The target is an acyl carrier protein from Devosia.

Target sequence: MATPVLEAIKHIVGDTLGLGARSEKLTASTPLLGHVPELDSLAVVQLAMAIEREFDLTIPDEDFGGELFETVGSLVAYVEARTGAALSVTA

Starting nanobody, numbered sequentially along the chain: QVQLVESGGGLVQAGGSLRLSCAASGITSSGYLLAWYRQDPGKQRALVARISSDGNTNYDDSVKGRFTISRDNAKNTVHLQMNSLKPEDTAVYYCNALELKRIIDYWGQGTQVTVSS

In silico complex, binder last:
């Protein structure tokens, strides 16, 4: 069973990279940057913009690096932290 | 510092073959996504072929079956084997490296490929 954020991220990744039916095989552990040849610097920007649009987020430059795009799960964790962090009490 | 040096371009008859090479210094095999682009006069650079760190490839439809990208991790080189060349393959070909950590593109100087009929 997948979370709503995971399902949205899978959809965005699949559409942005043109994966078609392959998008159904994506999981949180699926490696992205450096492993999927469709994911170049342009595609990274396009993916970030689609995520910002879907989740009403702004990804600051300091967060925009290779670790963010390492796996499907790293994108999911980022979005959940940003939506969850708005609701969280400080540590 | 990252440097990319292309070689192997030149003039060739239609139907012939060329092998482009790009020597990359200052990179690691796992830290960079490598590609070949082409630029026609008056146009923007367009992807020809790309190869991931684990060897997965992506090709422009116009070159599938004729061109093969490969990387030699021991030498930090990327190659483009160009077979069955056509006059429309005439362009300047550029080596590209995408640094995965910082998401920064590096470009070579380009090498001219000219295919005469």
């Amino acid at each position: 069973m997948a979370t709503p954020v995971l399902e949205a991220i899978k959809h965005i990744v699949g559409d942005t990279l043109g994966l078609g039916a392959r998008s159904e095989k994506l999981t949180a552990s699926t490696p992205l940057l450096g492993h999927v040849p469709e994911l170049d610097s342009l595609a990274v920007v396009q993916l970030a913009m689609a995520i910002e649009r879907e989740f009403d987020l702004t990804i600051p430059d300091e967060d925009f690096g290779g670790e963010l795009f390492e796996t499907v799960g790293s994108l999911v964790a980022y979005v959940e932290a940003r939506t969850g962090a708005a609701l969280s009490v400080t540590a | 510092q990252v440097q990319l040096v292309e070689s192997g371009g030149g003039l060739v008859q239609a139907g012939g073959s060329l092998r482009l090479s790009c020597a990359a210094s200052g990179i690691t095999s796992s830290g960079y996504l490598l590609a070949w682009y082409r630029q026609d006069p008056g146009k923007q650079r367009a992807l020809v072929a790309r190869i991931s760190s684990d060897g997965n490839t992506n090709y422009d439809d116009s070159v599938k079956g004729r061109f093969t990208i490969s990387r030699d991790n021991a030498k930090n080189t990327v190659h483009l084997q160009m077979n069955s060349l056509k006059p429309e393959d005439t362009a300047v070909y550029y080596c590209n490296a995408l640094e995965l950590k910082r998401i920064i593109d590096y470009w070579g100087q380009g090498t001219q490929v000219t295919v005469s009929s």

All structures and binding outcomes here were computed, and none was measured.

The first mutant was Asn58→Tyr/Leu100→Val. Asn58, in CDR2, lay against target Pro37, and Leu100, in CDR3, against target Leu33 and Gly34. Predicted affinity was higher, and this became the working design. Tyr58 reached target Glu38 as well as Pro37, while Val100 touched only target Leu33 and the nanobody's own Leu33 picked up Gly34. The ring's broader coverage may have helped, though the swaps were not separated.

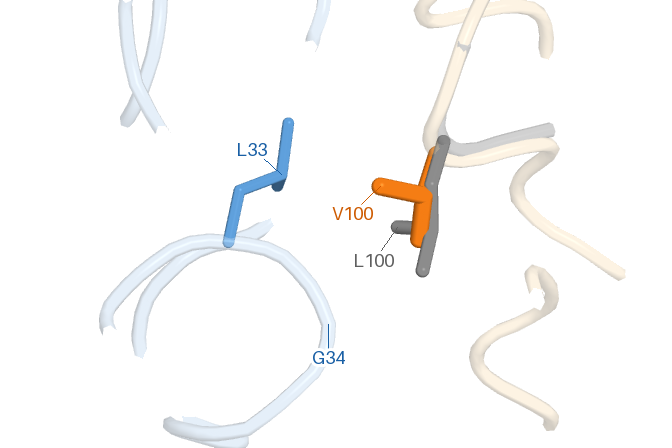
Leu100→Val beside target Leu33 and Gly34, with the old side chain gray, the new one orange and target residues blue. Here and below, any dashes link polar atoms that lie close in one sampled model; the text goes by what most predictions agree on, which may be fewer bonds.

Ser53→Ile changed a CDR2 residue that now only grazed target Gly34. The modelled interaction got stronger, and the swap was kept. Ile53 packed against Gly34 and made a backbone-to-backbone hydrogen bond with it. Glycine leaves its main chain exposed, and a branched hydrophobic side chain probably covered it better.

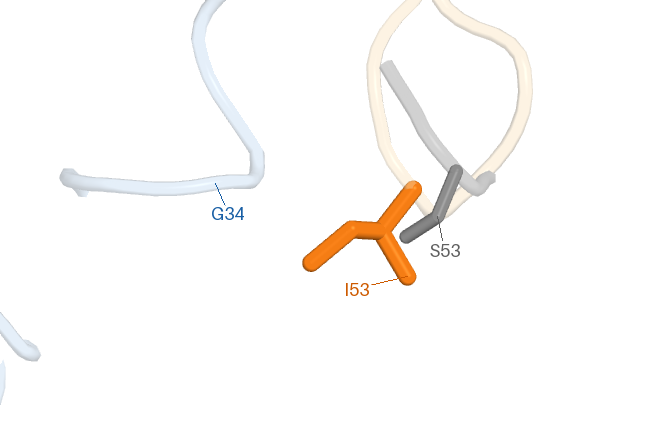
Ser53→Ile beside target Gly34.

Val100→Thr put a hydroxyl into the contact with target Leu33. Predicted affinity was about the same, so valine stayed. Threonine kept the contact, presumably because its shape is so similar.

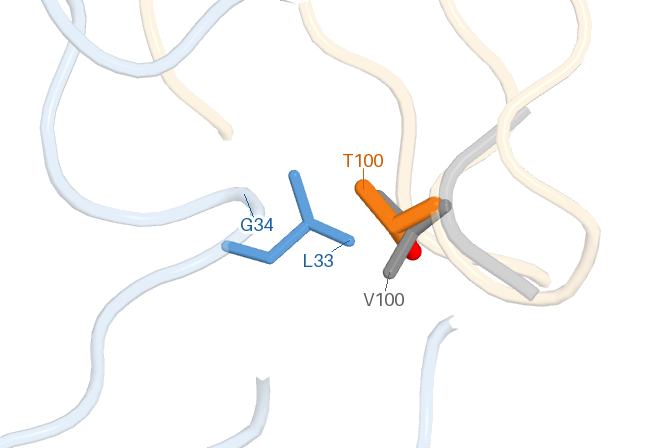
Val100→Thr beside target Leu33 and Gly34.

In Asn56→Arg/Val100→Ile, the CDR2 asparagine had touched target Pro37 and hydrogen-bonded to the His35 backbone, while the valine met target Leu33. The modelled interaction weakened. Ile100 added target Gly34 and Ile53 added His35, but Arg56 only brushed the loop and nanobody Ile103 lost target Gly66. Losing asparagine's close fit may have outweighed the additions.

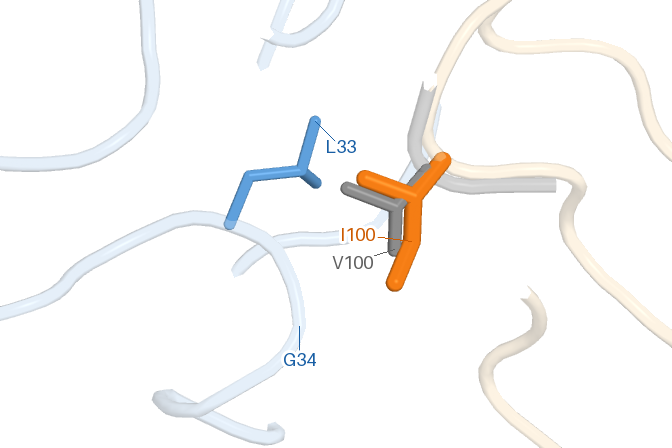
Val100→Ile beside target Leu33 and Gly34.

Arg50→Ile/Tyr58→Val altered two CDR2 residues resting on target Pro37. Arg50 also hydrogen-bonded to that proline's backbone and formed a salt bridge with target Asp40. Predicted affinity fell sharply, and the nanobody could not be placed reliably. Isoleucine can make neither polar interaction and valine covers less than tyrosine, so either could have contributed.

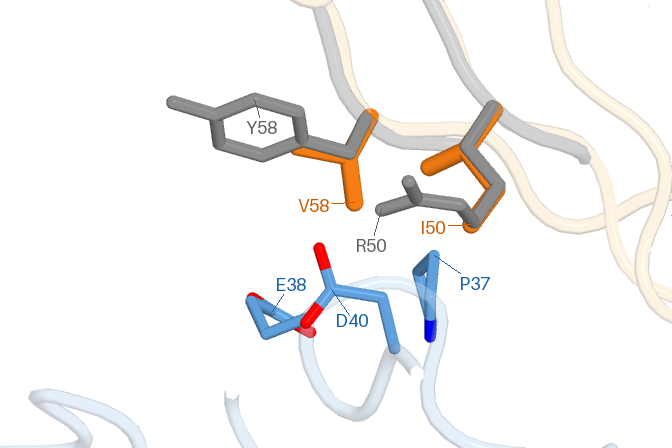
Arg50→Ile/Tyr58→Val, laid onto the earlier pose, near target Pro37, Glu38 and Asp40.

Arg50→Val/Asp105→Tyr replaced the same arginine along with a CDR3 aspartate that hydrogen-bonded to target Ser41. The modelled interaction was far weaker, with no dependable binding geometry. Removing polar partners for both Asp40 and Ser41 was a plausible cause.

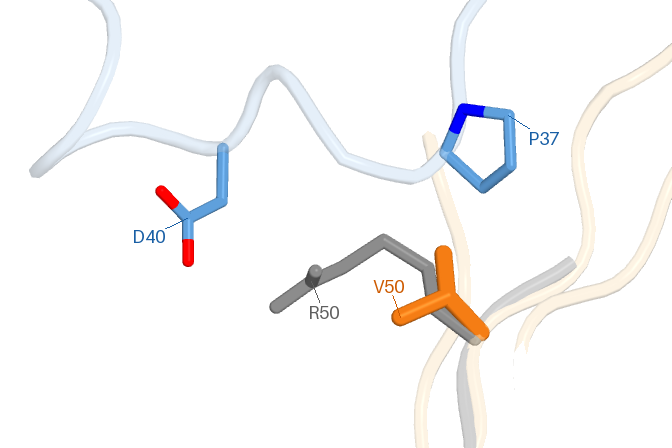
Arg50→Val, laid onto the earlier pose, near target Pro37 and Asp40.

Next came Ser52→Lys/Ile53→Tyr, at CDR2 positions touching target His35 and Gly34, respectively. Predicted affinity was much lower, and the placement was uncertain. Two larger side chains may have crowded this close approach to the target loop.

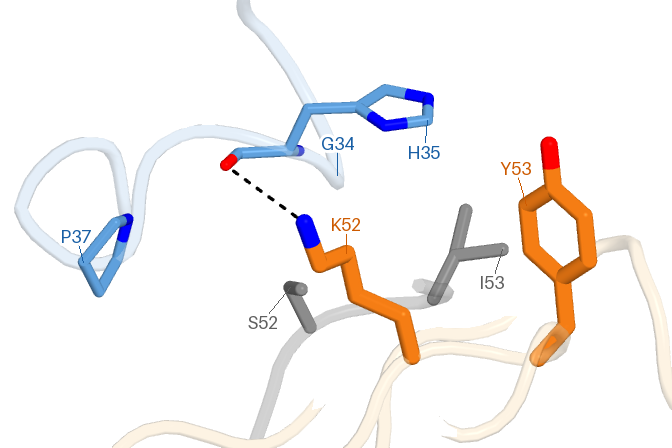
Ser52→Lys/Ile53→Tyr near target Gly34, His35 and Pro37.

Leu33→Tyr/Ile53→Ser changed the two nanobody side chains that packed against target Gly34, one from CDR1 and one from CDR2. The modelled interaction weakened greatly, leaving no trustworthy arrangement. Serine undid an earlier gain, and tyrosine may have been too bulky.

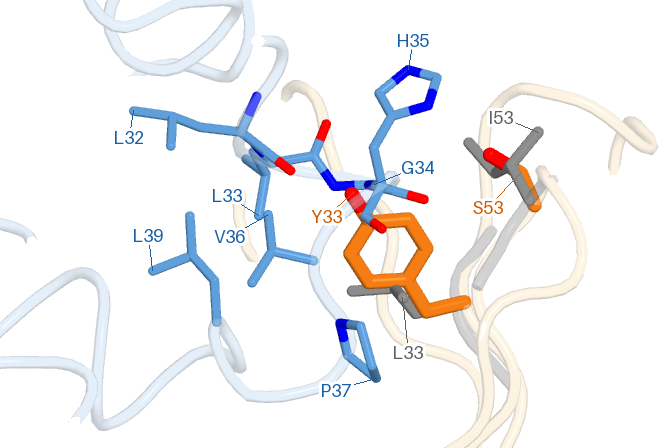
Leu33→Tyr/Ile53→Ser, laid onto the earlier pose, along target Leu32 to Pro37 and Leu39.

Arg50→Lys/Ile53→Val made conservative swaps at the contacts with target Pro37 and Asp40, and with Gly34. Predicted affinity was lower. Lys50 retained the hydrogen bond and salt bridge but no longer packed against Asp40, and nanobody Leu33 shifted from Gly34 to Asp40. Val53 kept isoleucine's contacts. Positive charge alone apparently did not preserve the fit, although the smaller valine could also have mattered.

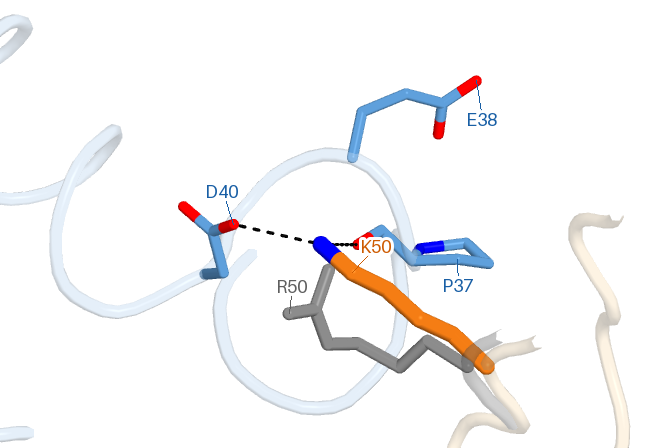
Arg50→Lys beside target Pro37, Glu38 and Asp40.

In Leu33→Pro/Tyr58→His, the nanobody leucine had rested on target Gly34 and the tyrosine mainly on Pro37. The modelled interaction became much stronger, making this the working design. Pro33 still touched Gly34, His58 met Pro37 and Glu38, and framework Tyr37 gained a hydrogen bond to target Asp40. Meanwhile, Arg50 lost its salt bridge, nanobody Leu98 its contact with Asp40, and Asn56 its hydrogen bond. Proline may have stiffened CDR1 or let the partners settle differently, but neither swap could be credited alone.

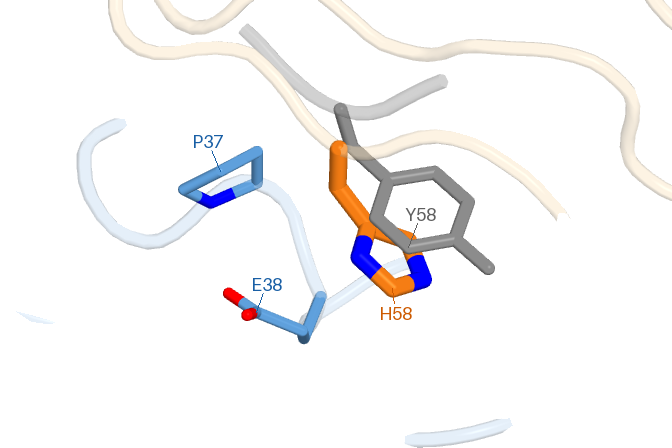
Tyr58→His beside target Pro37 and Glu38.

Ile53→Thr/Ile103→Leu involved the Gly34 contact and a CDR3 residue nestled among target Leu33, Phe64, Gly65, Gly66 and Phe69. Predicted affinity dropped. Thr53 traded packing for another hydrogen bond to the Gly34 backbone, and Leu103 exchanged Phe69 for target Val44. Isoleucine's nonpolar shape may have fitted better at either site.

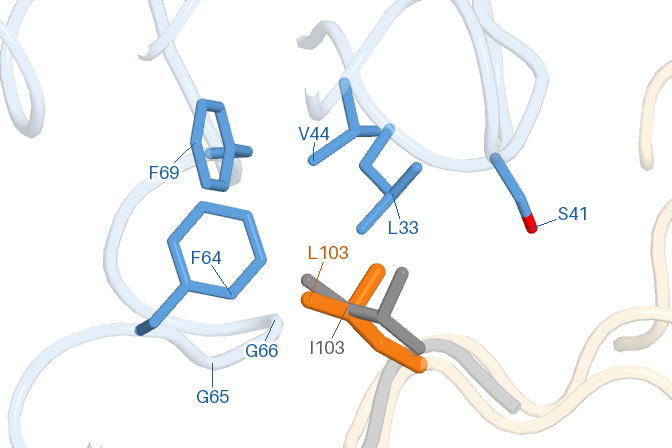
Ile103→Leu among target Leu33, Ser41, Val44, Phe64, Gly65, Gly66 and Phe69.

With Val100→Leu/Lys101→Arg, the old CDR3 residues had supplied packing on target Leu33 and a backbone-to-backbone hydrogen bond with target Gly66. The modelled interaction was essentially unchanged, and the working design stood. Leu100 added target Gly34 to no evident benefit. Arg101 kept the hydrogen bond, as expected for a main-chain contact.

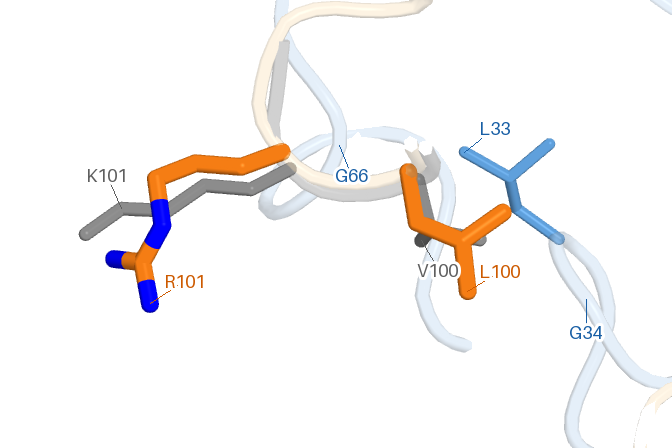
Val100→Leu/Lys101→Arg near target Leu33, Gly34 and Gly66.

Arg50→Tyr/His58→Lys replaced the histidine on target Pro37 and Glu38, and the arginine that now packed on Pro37 and Asp40 and hydrogen-bonded to the Pro37 and Leu39 backbones. Predicted affinity was far lower. Tyr50 bonded instead to the target's Gly34 and His35 backbones, and Lys58 touched only Pro37. Nanobody Tyr37, Ile53 and Asn56 all lost contacts, suggesting a shifted, poorer fit along the loop.

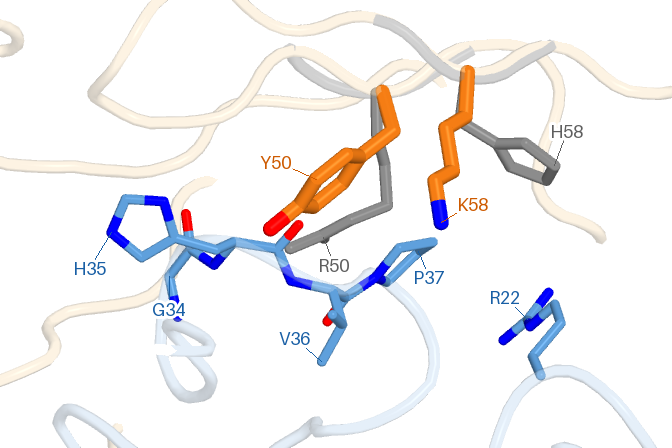
Arg50→Tyr/His58→Lys, with the old binder laid onto the new pose, near target Arg22 and Gly34 to Pro37.

Asp105→Glu lengthened the hydrogen-bond partner of target Ser41 by one methylene. The modelled interaction got much weaker. Glu105 kept that bond and added packing on Ser41, but nanobody Tyr37 lost its bond to target Asp40. With the charge unchanged, the extra length probably disturbed the neighbouring geometry.

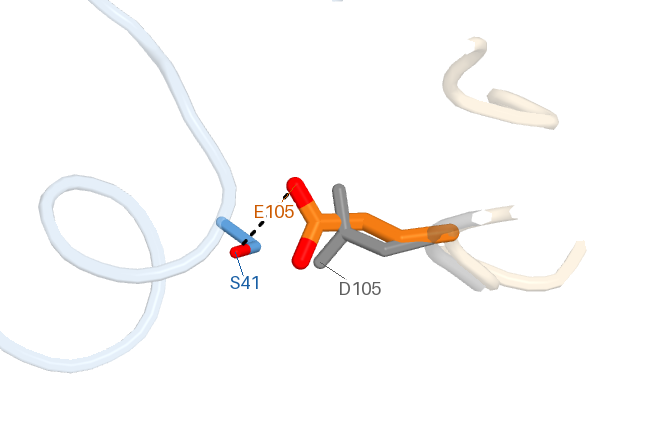
Asp105→Glu beside target Ser41.

Ile53→Ser/His58→Asn restored the starting residues at the contacts with target Gly34 and with Pro37 and Glu38. Predicted affinity fell steeply. Ser53 hydrogen-bonded to Gly34 without packing against it, and Asn58 missed Glu38. As with threonine at 53, an added hydrogen bond did not appear to make up for lost coverage.

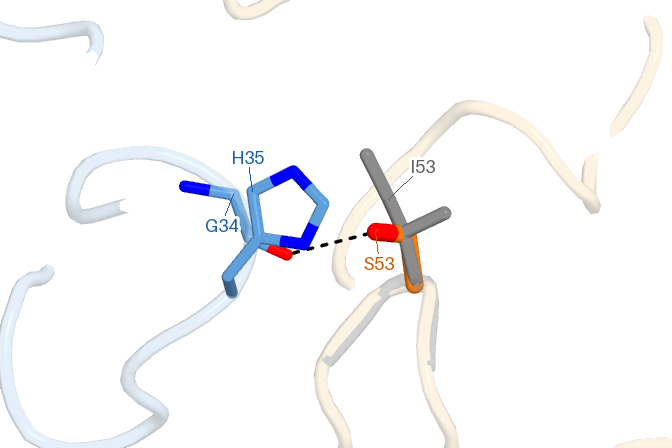
Ile53→Ser beside target Gly34 and His35.

Pro33→Leu/Asn56→Ile changed nanobody residues touching target Gly34 and Pro37, respectively. The modelled interaction was weaker. Both contacts survived, and Arg50's salt bridge and Leu98's packing with target Asp40 returned, while Tyr37's bond to it disappeared. This hinted that proline favored the Tyr37 arrangement, though Ile56 may have shared in the decline.

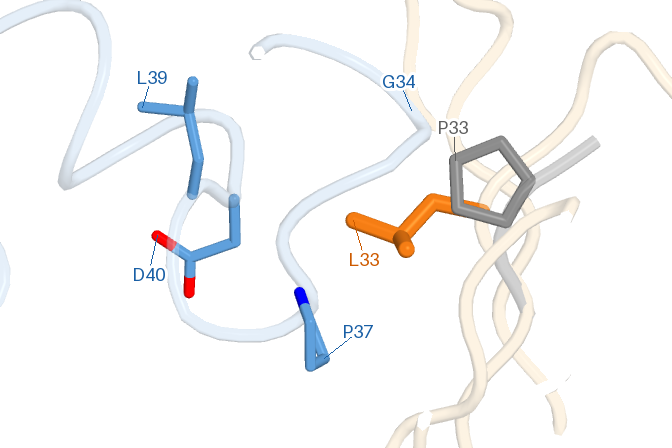
Pro33→Leu near target Gly34, Pro37, Leu39 and Asp40.

Ser52→Asn/Val100→Ser altered the contacts with target His35 and Leu33. Predicted affinity was much lower, and no reliable placement emerged. Asparagine may have crowded position 52, as lysine might have earlier, or serine may have been too small to cover the target's leucine.

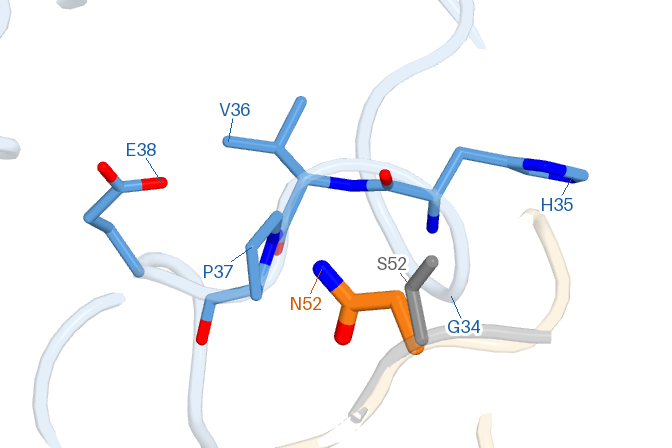
Ser52→Asn, laid onto the earlier pose, along target Gly34 to Glu38.

The best design overall carried Leu33→Pro/Ser53→Ile/Asn58→His/Leu100→Val. Its interface was modelled with confidence, and its predicted affinity was far higher than at the start.

Its sequence: QVQLVESGGGLVQAGGSLRLSCAASGITSSGYPLAWYRQDPGKQRALVARISIDGNTHYDDSVKGRFTISRDNAKNTVHLQMNSLKPEDTAVYYCNALEVKRIIDYWGQGTQVTVSS

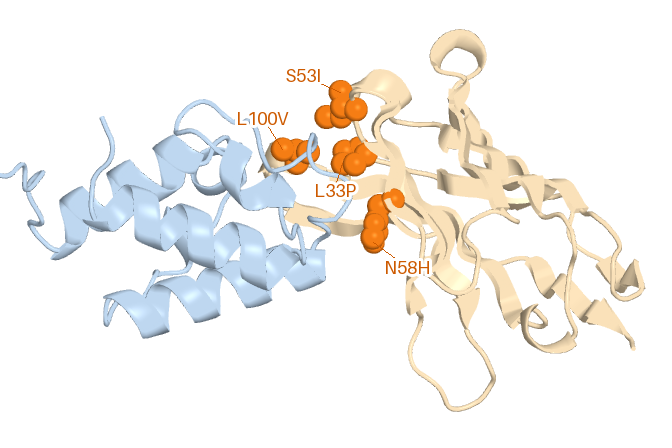
The whole final complex, with the target pale blue, the nanobody pale orange and side chains that differ from the start as orange spheres.

The predictions favor a binder that closely covers the target loop from Leu33 to Asp40. On the nanobody, that means proline at 33 and isoleucine at 53 against target Gly34, a small serine at 52 and the untested Asp54 against His35, and Asn56 with a ring at 58, preferably histidine, over Pro37. Arg50 supplies hydrogen bonds to the loop's backbone, while Tyr37 and the short Asp105 pair with target Asp40 and Ser41. In CDR3, Ile103 suits the hydrophobic patch by target Phe64 and Phe69, position 100 tolerates valine, threonine or leucine, and 101 accepts lysine or arginine.

The models argue against lengthening Asp105 and, with less certainty because the swaps came in pairs, against replacing Arg50, enlarging Ser52 or making position 53 polar. Overall they favor a close fit over simply adding a hydrogen bond or restoring a salt bridge.